Scientist: The target is a bacterial helix-turn-helix domain-containing protein, and the binder is a nanobody.
Target sequence: MEVTLLDINMSNINDVERWISLEEIAKHVGCSKDTIRAWIKKGTIPYHKVGRMYKFKISEVDAWIESGQSADADK
Starting nanobody: DVQLVESGGGVVQPGGSLRLSCVASGYSSSFIGIGWYRQAPGKEREKVAHILVSGAKNYADSAKGRFTISRDESKNTVYLQMNSLRPEDTAAYYCRAFDGRDGKVYWGQGTLVTVSS

This is the structural model for those sequences.
Amino acid sequence: MEVTLLDINMSNINDVERWISLEEIAKHVGCSKDTIRAWIKKGTIPYHKVGRMYKFKISEVDAWIESGQSADADK
Amino acid sequence: DVQLVESGGGVVQPGGSLRLSCVASGYSSSFIGIGWYRQAPGKEREKVAHILVSGAKNYADSAKGRFTISRDESKNTVYLQMNSLRPEDTAAYYCRAFDGRDGKVYWGQGTLVTVSS
Repeated sequence: MEVTLLDINMSNINDVERWISLEEIAKHVGCSKDTIRAWIKKGTIPYHKVGRMYKFKISEVDAWIESGQSADADK
Repeated sequence: DVQLVESGGGVVQPGGSLRLSCVASGYSSSFIGIGWYRQAPGKEREKVAHILVSGAKNYADSAKGRFTISRDESKNTVYLQMNSLRPEDTAAYYCRAFDGRDGKVYWGQGTLVTVSS
């Protein structure tokens, strides 16, 4: 049952990625919520702000993990 | 300091299997992902797979269905099981660790995989 309000009018939801909570992204990564908050403050983890809440796309966080800079370039 | 040591590469015939190992040491709790990348001669280095601290896995399209990434937390080791190997899988395979605190990555020295008859 994957009906959405917008509905792209499609049962096929392949092109729509759910925005998840800070708690959910912490579980996806395997770290604490406070760690995610620290990374938000540093501006390192990609996030979206909706009102007072932080929201995340798993695809963006995974891409961030894949895009990291080599440590030898900065050290 | 962070060290990543790969092993398990070698020469194998098409259709064969190899299991790569990456032993990680000297890392902190901010290391949230370890993965495998590969670089074939004349090509850019590309992702094969990664696994997060949570156990969440992500595979490149070229690896899905043939390769499996896994982690043994007790040994600080990440594995890549490679089945149904093809000549185009020939490459140097590198272990890569990602530090979520600052977005920096660390690389191992690589292990060579050659798939040929």
Every structure and binding effect we discuss is computed, plausible perhaps, but not measured.

Scientist: p.Arg96Val: keep or toss, binding-wise?

Colleague: Toss; binding is predicted to worsen. Counting straight along the chain rather than by an antibody scheme, Arg96 is in the binder's CDR3. Its side chain hydrogen-bonds to the backbone of the target's Ile65 and Glu66 and rests against Glu66. Val96 makes no steady contact, probably because valine has neither charge nor hydrogen-bonding ability in its side chain. The pose also shifts: the binder's Ile32 and Phe98 leave the target's Trp64, and Val53 loses its backbone pairing with Val29. The starting nanobody remains the parent.

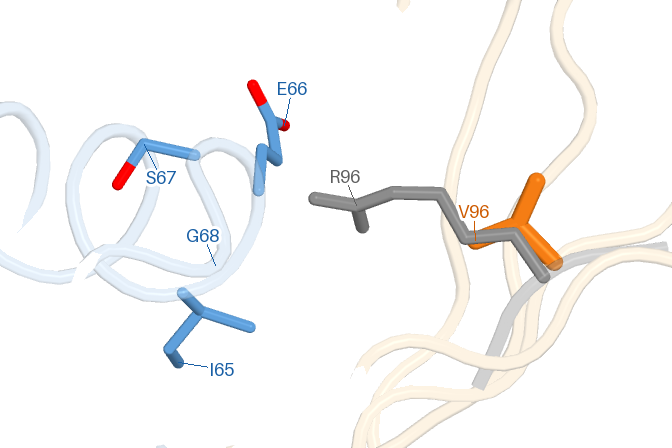
p.Arg96Val near the target's Ile65, Glu66, Ser67 and Gly68, with the old side chain gray, the new one orange and the target blue. Throughout, dashed lines are the polar contacts of just the one model drawn; the description keeps to bonds found in a majority of the models.

Scientist: Characterise the binding outcome of p.Leu52Ile/p.Gly100Ala.

Colleague: Severely impaired binding, by prediction. In the parent, CDR2's Leu52 sits against the target's His28 and Ile65, while CDR3's Gly100 only grazes Trp39, Thr44 and Trp64. The double mutant yields no bound model we can trust, so there are no new contacts to read. Nor can we say which mutation does the damage. The parent stays.

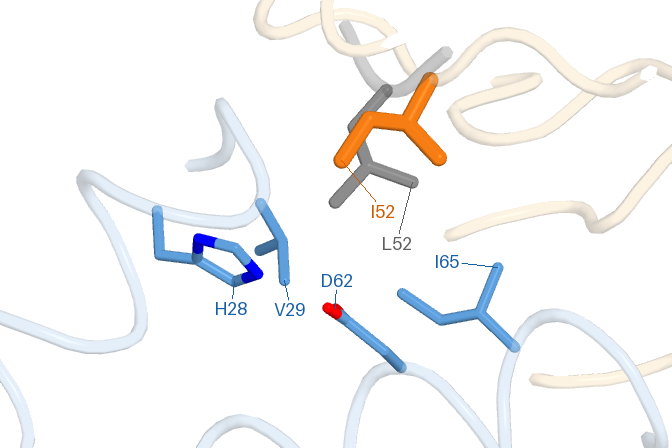
p.Leu52Ile beside the target's His28, Val29, Asp62 and Ile65.

Scientist: Does the p.Leu52Phe/p.Phe98Ala variant hold on to the target more tightly?

Colleague: Seemingly not; its grip is predicted to loosen drastically. Leu52 touches His28 and Ile65, and Phe98, in CDR3, covers the target's Trp64, Ile65 and Gly68. Again no reliable complex emerges. Alanine is much smaller than phenylalanine, so lost hydrophobic contact at 98 may contribute, but the pair doesn't separate that from the change at 52. We keep the parent.

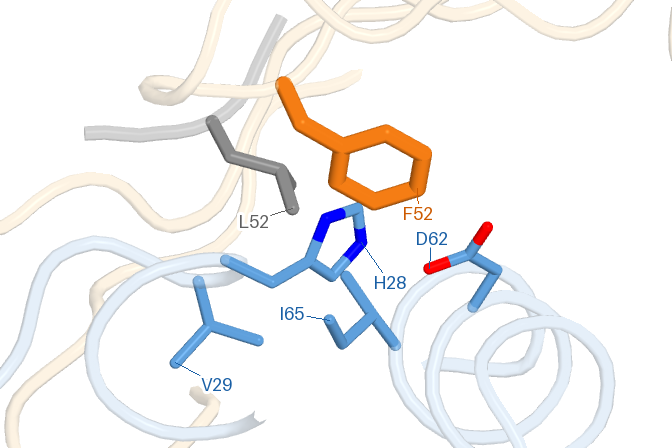
p.Leu52Phe beside the target's His28, Val29, Asp62 and Ile65.

Scientist: Claim: the p.Gly103Leu/p.Lys104Arg variant and the parent bind the target about equally. True or false?

Colleague: False; the variant is predicted to bind better. Both positions are in CDR3. Gly103 pairs backbone to backbone with the target's Gln69; Leu103 gives that up but reaches Trp39, Thr44 and Trp64. Lys104 lies on Ala71, and Arg104 stays there while adding a salt bridge to Asp74. Elsewhere, His50 gains a hydrogen bond to Glu66 and Gly100's backbone gains one to Trp39, though Ile32 leaves Trp64. Extra hydrophobic and charged contacts plausibly help, but we can't divide the credit. Both mutations carry forward into the new parent.

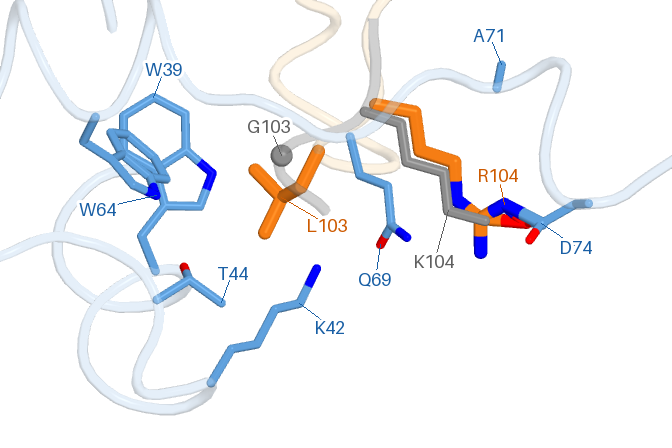
p.Gly103Leu/p.Lys104Arg with the target's Trp39, Lys42, Thr44, Trp64, Gln69, Ala71 and Asp74.

Scientist: Would p.Arg96Ile hurt how this binder sticks to the target?

Colleague: Yes, it's predicted to hurt. Arg96 still holds the backbone of Ile65 and Glu66 in this parent, and Ile96 finds no steady partner. Like valine, isoleucine has a side chain that can't replace those polar contacts, which is the likely problem. Other losses accompany it: Val53's backbone pairing with Val29, Arg104's salt bridge with Asp74, and Val105's contact with Gln69. The parent keeps Arg96.

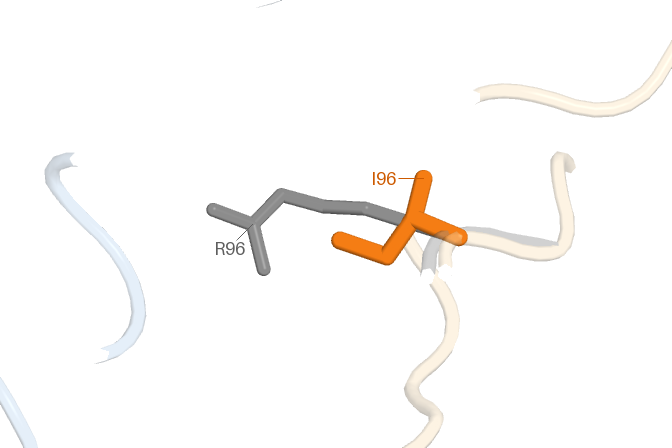
p.Arg96Ile with the old binder laid onto the new pose; no target residue is close enough to be drawn.

Scientist: p.Gly33Ala: keep or toss, binding-wise?

Colleague: Keep; binding is predicted to improve. Gly33, in CDR1, has no steady contact with the target, and Ala33 merely brushes Ile65. Meanwhile His50 loses its hydrogen bond to Glu66. One methyl group adds a little hydrophobic surface, but these contacts don't really account for the gain. Ala33 joins Leu103 and Arg104 in the parent.

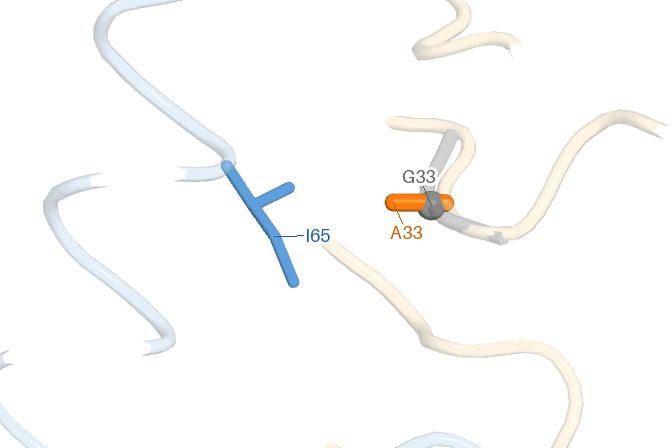
p.Gly33Ala with the target's Ile65.

Scientist: Characterise the binding outcome of p.Ser54Leu/p.Ala56Gln.

Colleague: Badly impaired binding, as modelled. Both residues are in CDR2. Ser54 uses its side chain to hydrogen-bond to His28's backbone and its own backbone to pair with Val29; Ala56 hardly meets His28. The variant has no dependable bound pose. Leucine's side chain can't make serine's hydrogen bond, a likely part of the trouble, though Gln56 may share the blame. The parent is unchanged.

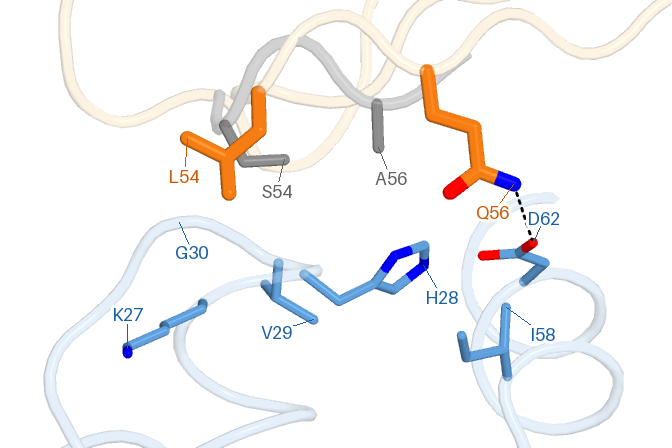
p.Ser54Leu/p.Ala56Gln with the target's Lys27, His28, Val29, Gly30, Ile58 and Asp62.

Scientist: Does the p.Phe98Ile variant hold on to the target more tightly?

Colleague: Seemingly not; its grip is predicted to loosen greatly. Phe98 spans Trp64, Ile65 and Gly68, whereas Ile98 keeps only Ile65. This mutation is alone, so the loss traces to position 98: isoleucine is hydrophobic but lacks the aromatic ring, and it probably covers too little here. Val53 also loses its backbone pairing with Val29, and Arg96 loses its bond to Glu66's backbone. Phe98 stays in the parent.

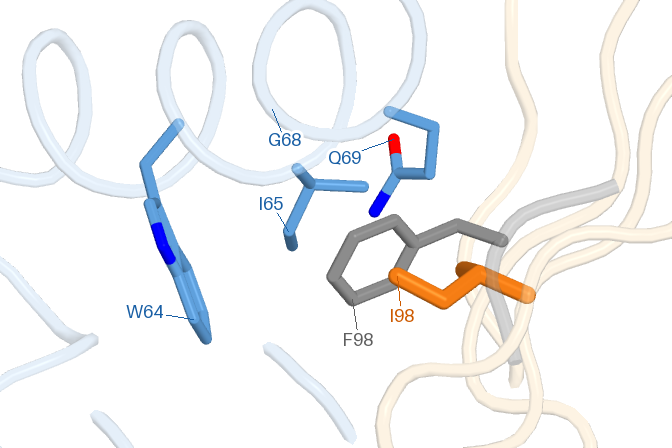
p.Phe98Ile with the target's Trp64, Ile65, Gly68 and Gln69.

Scientist: Claim: the p.Ile34Met/p.Val105Thr variant and the parent bind the target about equally. True or false?

Colleague: False; the variant is predicted to bind better. Position 34, in CDR1, has no steady target contact before or after. In CDR3, Val105 rests on Gly68 and Gln69 and pairs through its backbone with Gln69 and Ala71, while Thr105 only skims Gly68 and Ala71. His50 regains a hydrogen bond to Glu66. On balance the contacts don't explain the improvement, and the pair doesn't show which mutation matters. Met34 and Thr105 both enter the parent.

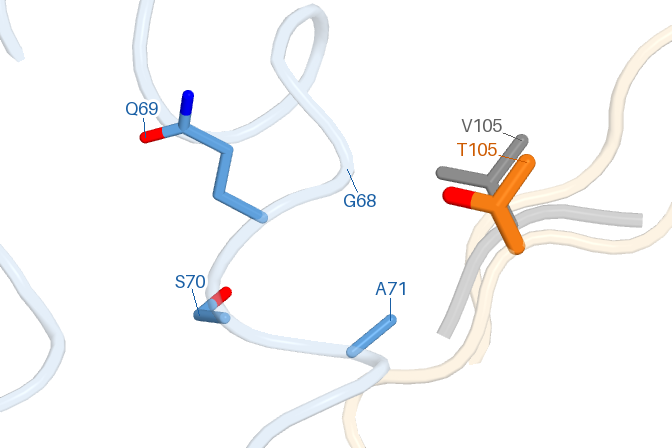
p.Val105Thr with the target's Gly68, Gln69, Ser70 and Ala71.

Scientist: Would p.Leu52Glu/p.Arg96Tyr hurt how this binder sticks to the target?

Colleague: Yes, it's predicted to hurt a great deal. Leu52 now touches His28, Val29 and Ile65, and Arg96 bonds to Ile65's backbone while lying against Glu66. With both replaced, no credible complex is modelled. Glutamate puts a negative charge where a hydrophobic side chain sat, and tyrosine removes arginine's positive charge; either could be responsible. The parent stands.

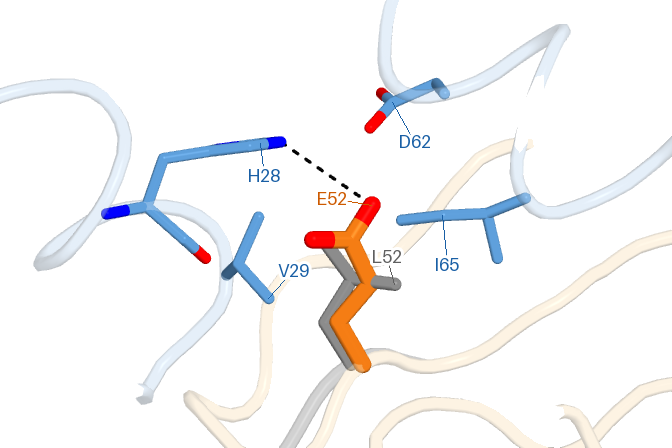
p.Leu52Glu beside the target's His28, Val29, Asp62 and Ile65.

Scientist: p.Ile32Ser/p.His50Arg: keep or toss, binding-wise?

Colleague: Toss; binding is predicted to worsen sharply. CDR1's Ile32 covers Val29, Trp39 and Ile65, but Ser32 just grazes the first two. In CDR2, His50 contacts Asp62 and Glu66 and hydrogen-bonds to Glu66; Arg50 forms salt bridges with both acids. So the new charge pairs don't rescue this design. Serine's small, polar side chain is a plausible weak point, though the two effects aren't isolated. Asn58 also loses its hydrogen bond to Asp62. We stay with the parent.

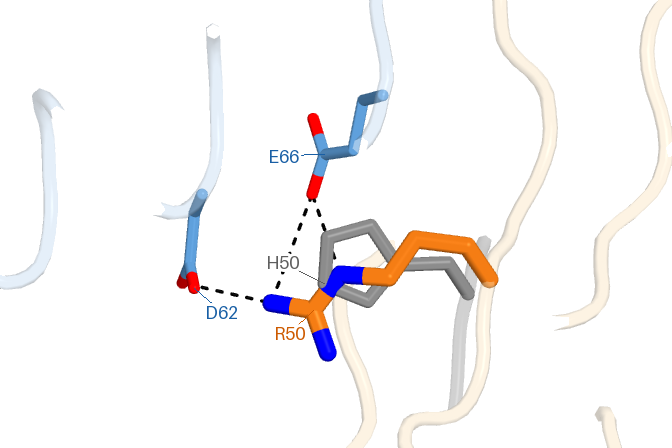
p.His50Arg with the target's Asp62 and Glu66.

Scientist: Characterise the binding outcome of p.Phe98Leu.

Colleague: Impaired binding, according to the prediction. Phe98 touches Trp64 and Ile65 in this parent; Leu98 holds Ile65 but drops Trp64. Ile32 loses Ile65 as well. As with isoleucine, the likely shortfall is the missing aromatic ring beside Trp64. The parent retains Phe98.

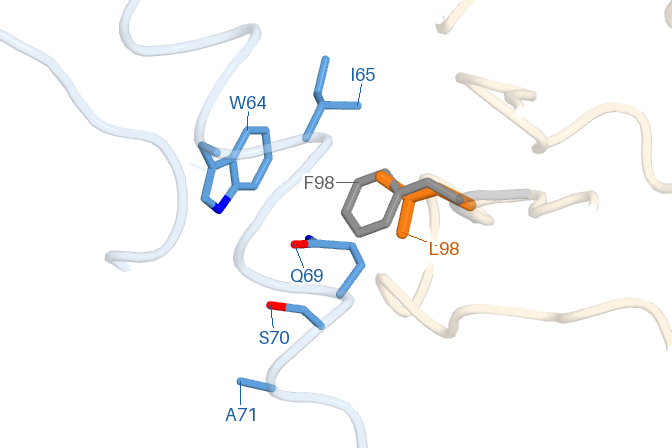
p.Phe98Leu with the target's Trp64, Ile65, Gln69, Ser70 and Ala71.

Scientist: Does the p.Val53Arg/p.Ala56Ile variant hold on to the target more tightly?

Colleague: Seemingly not; its grip is predicted to stay similar. In CDR2, Arg53 keeps what Val53 has: backbone pairing with Val29 and contact with Gly30. Ile56 settles against His28, which Ala56 scarcely meets. Against that, His50 loses Asp62, Leu52 loses Val29, and Asn58 loses its hydrogen bond to Asp62. The added hydrophobic contact may simply offset those losses. With no gain, neither mutation is carried forward.

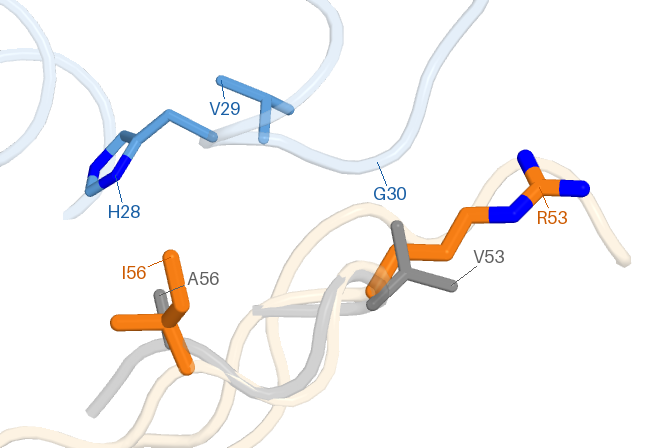
p.Val53Arg/p.Ala56Ile with the target's His28, Val29 and Gly30.

Scientist: Claim: the p.Val53Trp/p.Arg96His variant and the parent bind the target about equally. True or false?

Colleague: False; the variant is predicted to bind far worse. Trp53 preserves the contacts with Val29 and Gly30. At 96, though, arginine's bond to Ile65's backbone and its contact with Glu66 shrink to a light touch from His96 on those two residues. Histidine's shorter side chain may be part of the reason, but Trp53 can't be cleared. Asn58 loses Asp62, while Thr105 gains contact with Gly68. The parent remains in place.

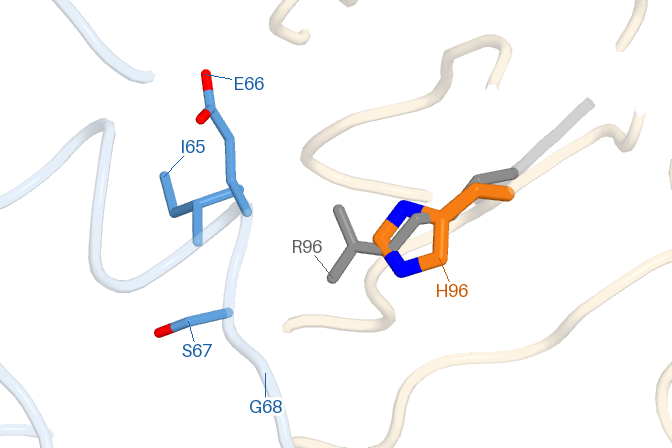
p.Arg96His with the target's Ile65, Glu66, Ser67 and Gly68.

Scientist: Would p.Leu52Met/p.Thr105Arg hurt how this binder sticks to the target?

Colleague: Yes, it's predicted to hurt. Met52 holds Val29 and Ile65 and picks up Asp62, but leaves His28. Arg105 looks busier than Thr105, bonding to the backbone of Trp64 and Ile65 and resting on Gly68. Yet Arg96 loses its bond to Ile65's backbone, Ile32 loses Ile65, and Asn58 loses Asp62. The new contacts may come at the expense of established ones. Neither mutation enters the parent.

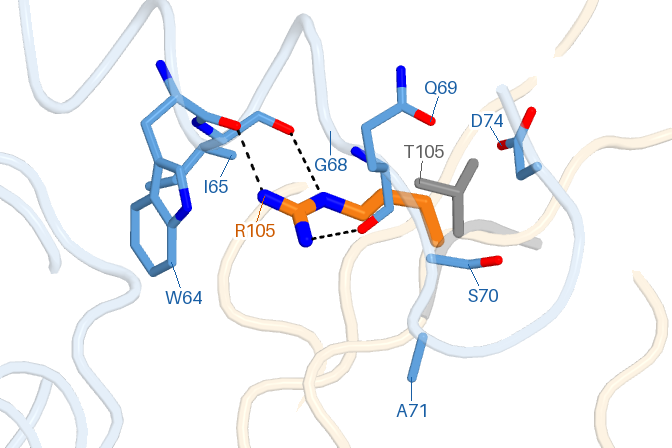
p.Thr105Arg with the target's Trp64, Ile65, Gly68, Gln69, Ser70, Ala71 and Asp74.

Scientist: p.Leu52Val/p.Ser54Leu: keep or toss, binding-wise?

Colleague: Toss; binding is predicted to worsen severely. Leu52 supplies hydrophobic contact with His28, Val29 and Ile65, and Ser54 bonds to the backbone of His28 and Val29. The variant gives no convincing bound model. Valine is smaller than leucine, and Leu54 again lacks a hydrogen-bonding side chain; both are plausible causes, neither isolated. The parent holds.

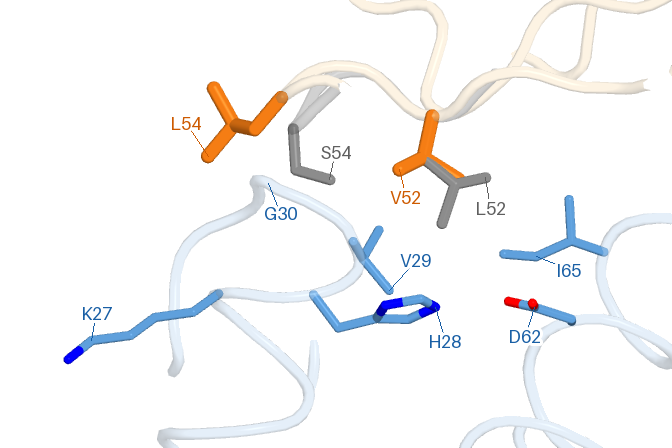
p.Leu52Val/p.Ser54Leu laid onto the parent's pose, with the target's Lys27, His28, Val29, Gly30, Asp62 and Ile65.

Scientist: Characterise the binding outcome of p.Leu52Gln/p.Leu103Met.

Colleague: Strongly impaired binding, by computation. Leu52 sits on His28, Val29 and Ile65, and Leu103 on Trp39, Thr44 and Trp64. Once both change, the modelled complex can't be relied on. Glutamine's polar side chain suits a hydrophobic contact poorly, so it is a reasonable suspect, but Met103 isn't tested alone. Both leucines stay in the parent.

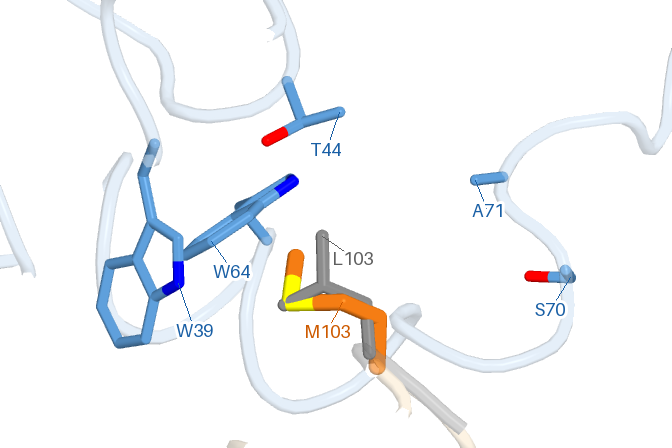
p.Leu103Met with the target's Trp39, Thr44, Trp64, Ser70 and Ala71.

Scientist: Does the p.Asn58Thr variant hold on to the target more tightly?

Colleague: Seemingly not; its grip is predicted to loosen. In CDR2, Asn58 hydrogen-bonds to Asp62, whereas Thr58 bonds to Glu66 instead. Threonine is still polar, but its shorter side chain may not replace asparagine's role. Around it, His50 loses Asp62, Leu52 loses Val29, and Val53 loses its backbone pairing with Val29. Asn58 remains in the parent.

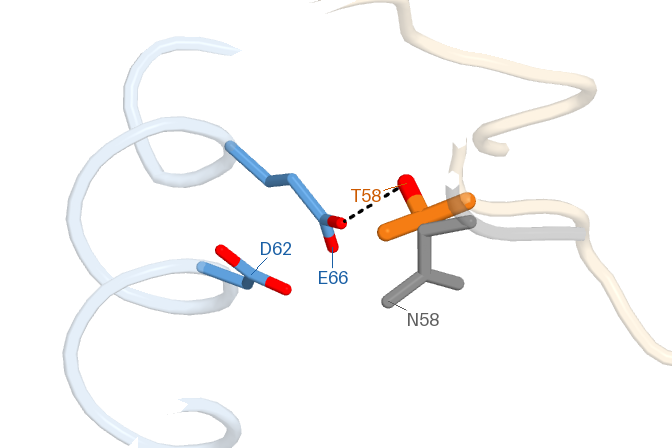
p.Asn58Thr with the target's Asp62 and Glu66.

Scientist: Claim: the p.Leu52Gly/p.Leu103Pro variant and the parent bind the target about equally. True or false?

Colleague: False; the variant is predicted to bind far worse. It replaces the leucine on His28, Val29 and Ile65 and the one on Trp39, Thr44 and Trp64, and no trustworthy pose results. Glycine has no side chain to cover the target, and proline is smaller than leucine, so lost hydrophobic contact is a fair inference. The pair doesn't apportion it. The parent is kept.

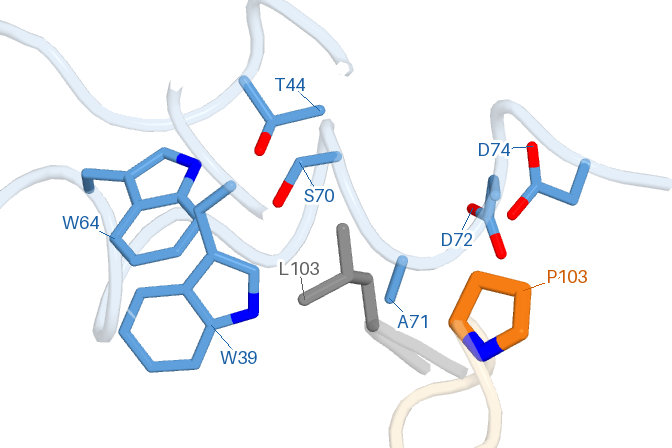
p.Leu103Pro laid onto the parent's pose, with the target's Trp39, Thr44, Trp64, Ser70, Ala71, Asp72 and Asp74.

Scientist: Which design stands at the end?

Colleague: The parent carrying p.Gly33Ala/p.Ile34Met/p.Gly103Leu/p.Lys104Arg/p.Val105Thr, predicted to bind far better than the starting nanobody.
Final nanobody: DVQLVESGGGVVQPGGSLRLSCVASGYSSSFIAMGWYRQAPGKEREKVAHILVSGAKNYADSAKGRFTISRDESKNTVYLQMNSLRPEDTAAYYCRAFDGRDLRTYWGQGTLVTVSS

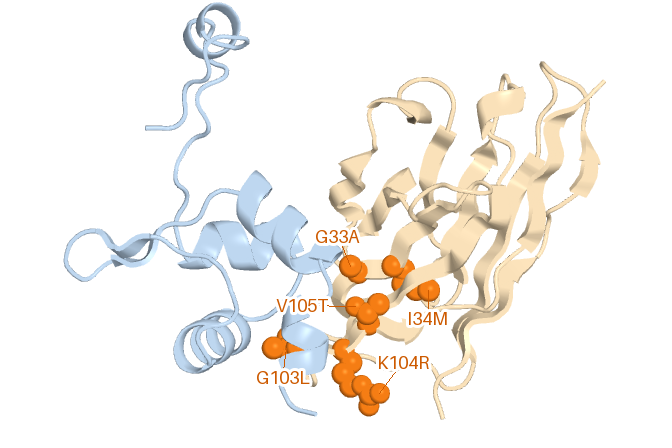
The whole final complex, with the target pale blue, the binder pale orange and the side chains that differ from the start as orange spheres.

Scientist: So what does this target want from a binder?

Colleague: The predictions favor a hydrophobic core edged with polar contacts. Phe98 should stay aromatic beside Trp64 and Ile65: leucine and isoleucine each lose when tried alone. Leu52 and Ile32 fill neighboring hydrophobic ground. Every replacement tried at 52 loses, though always with a partner mutation, and Ile32 is tested only alongside His50. Leu103 looks valuable against Trp39, Thr44 and Trp64, but it arrives together with Arg104, whose salt bridge to Asp74 is absent from the final model.

Around that core, position 96 wants arginine, reaching the target's backbone near Ile65 and Glu66; valine and isoleucine fail there alone. Asn58 is favored over threonine for meeting Asp62. Ser54 is best left able to hydrogen-bond near His28 and Val29, although leucine there is tried only in pairs. Position 53 seems more tolerant, since arginine appears in a neutral pair.

What to avoid, then, is trimming or polarizing the hydrophobic core, or swapping Arg96 for a greasy side chain. Nor should contacts simply be counted: Arg50 and Arg105 both gain some in losing designs, while Ala33 and the Met34/Thr105 pair help for reasons the contacts don't reveal.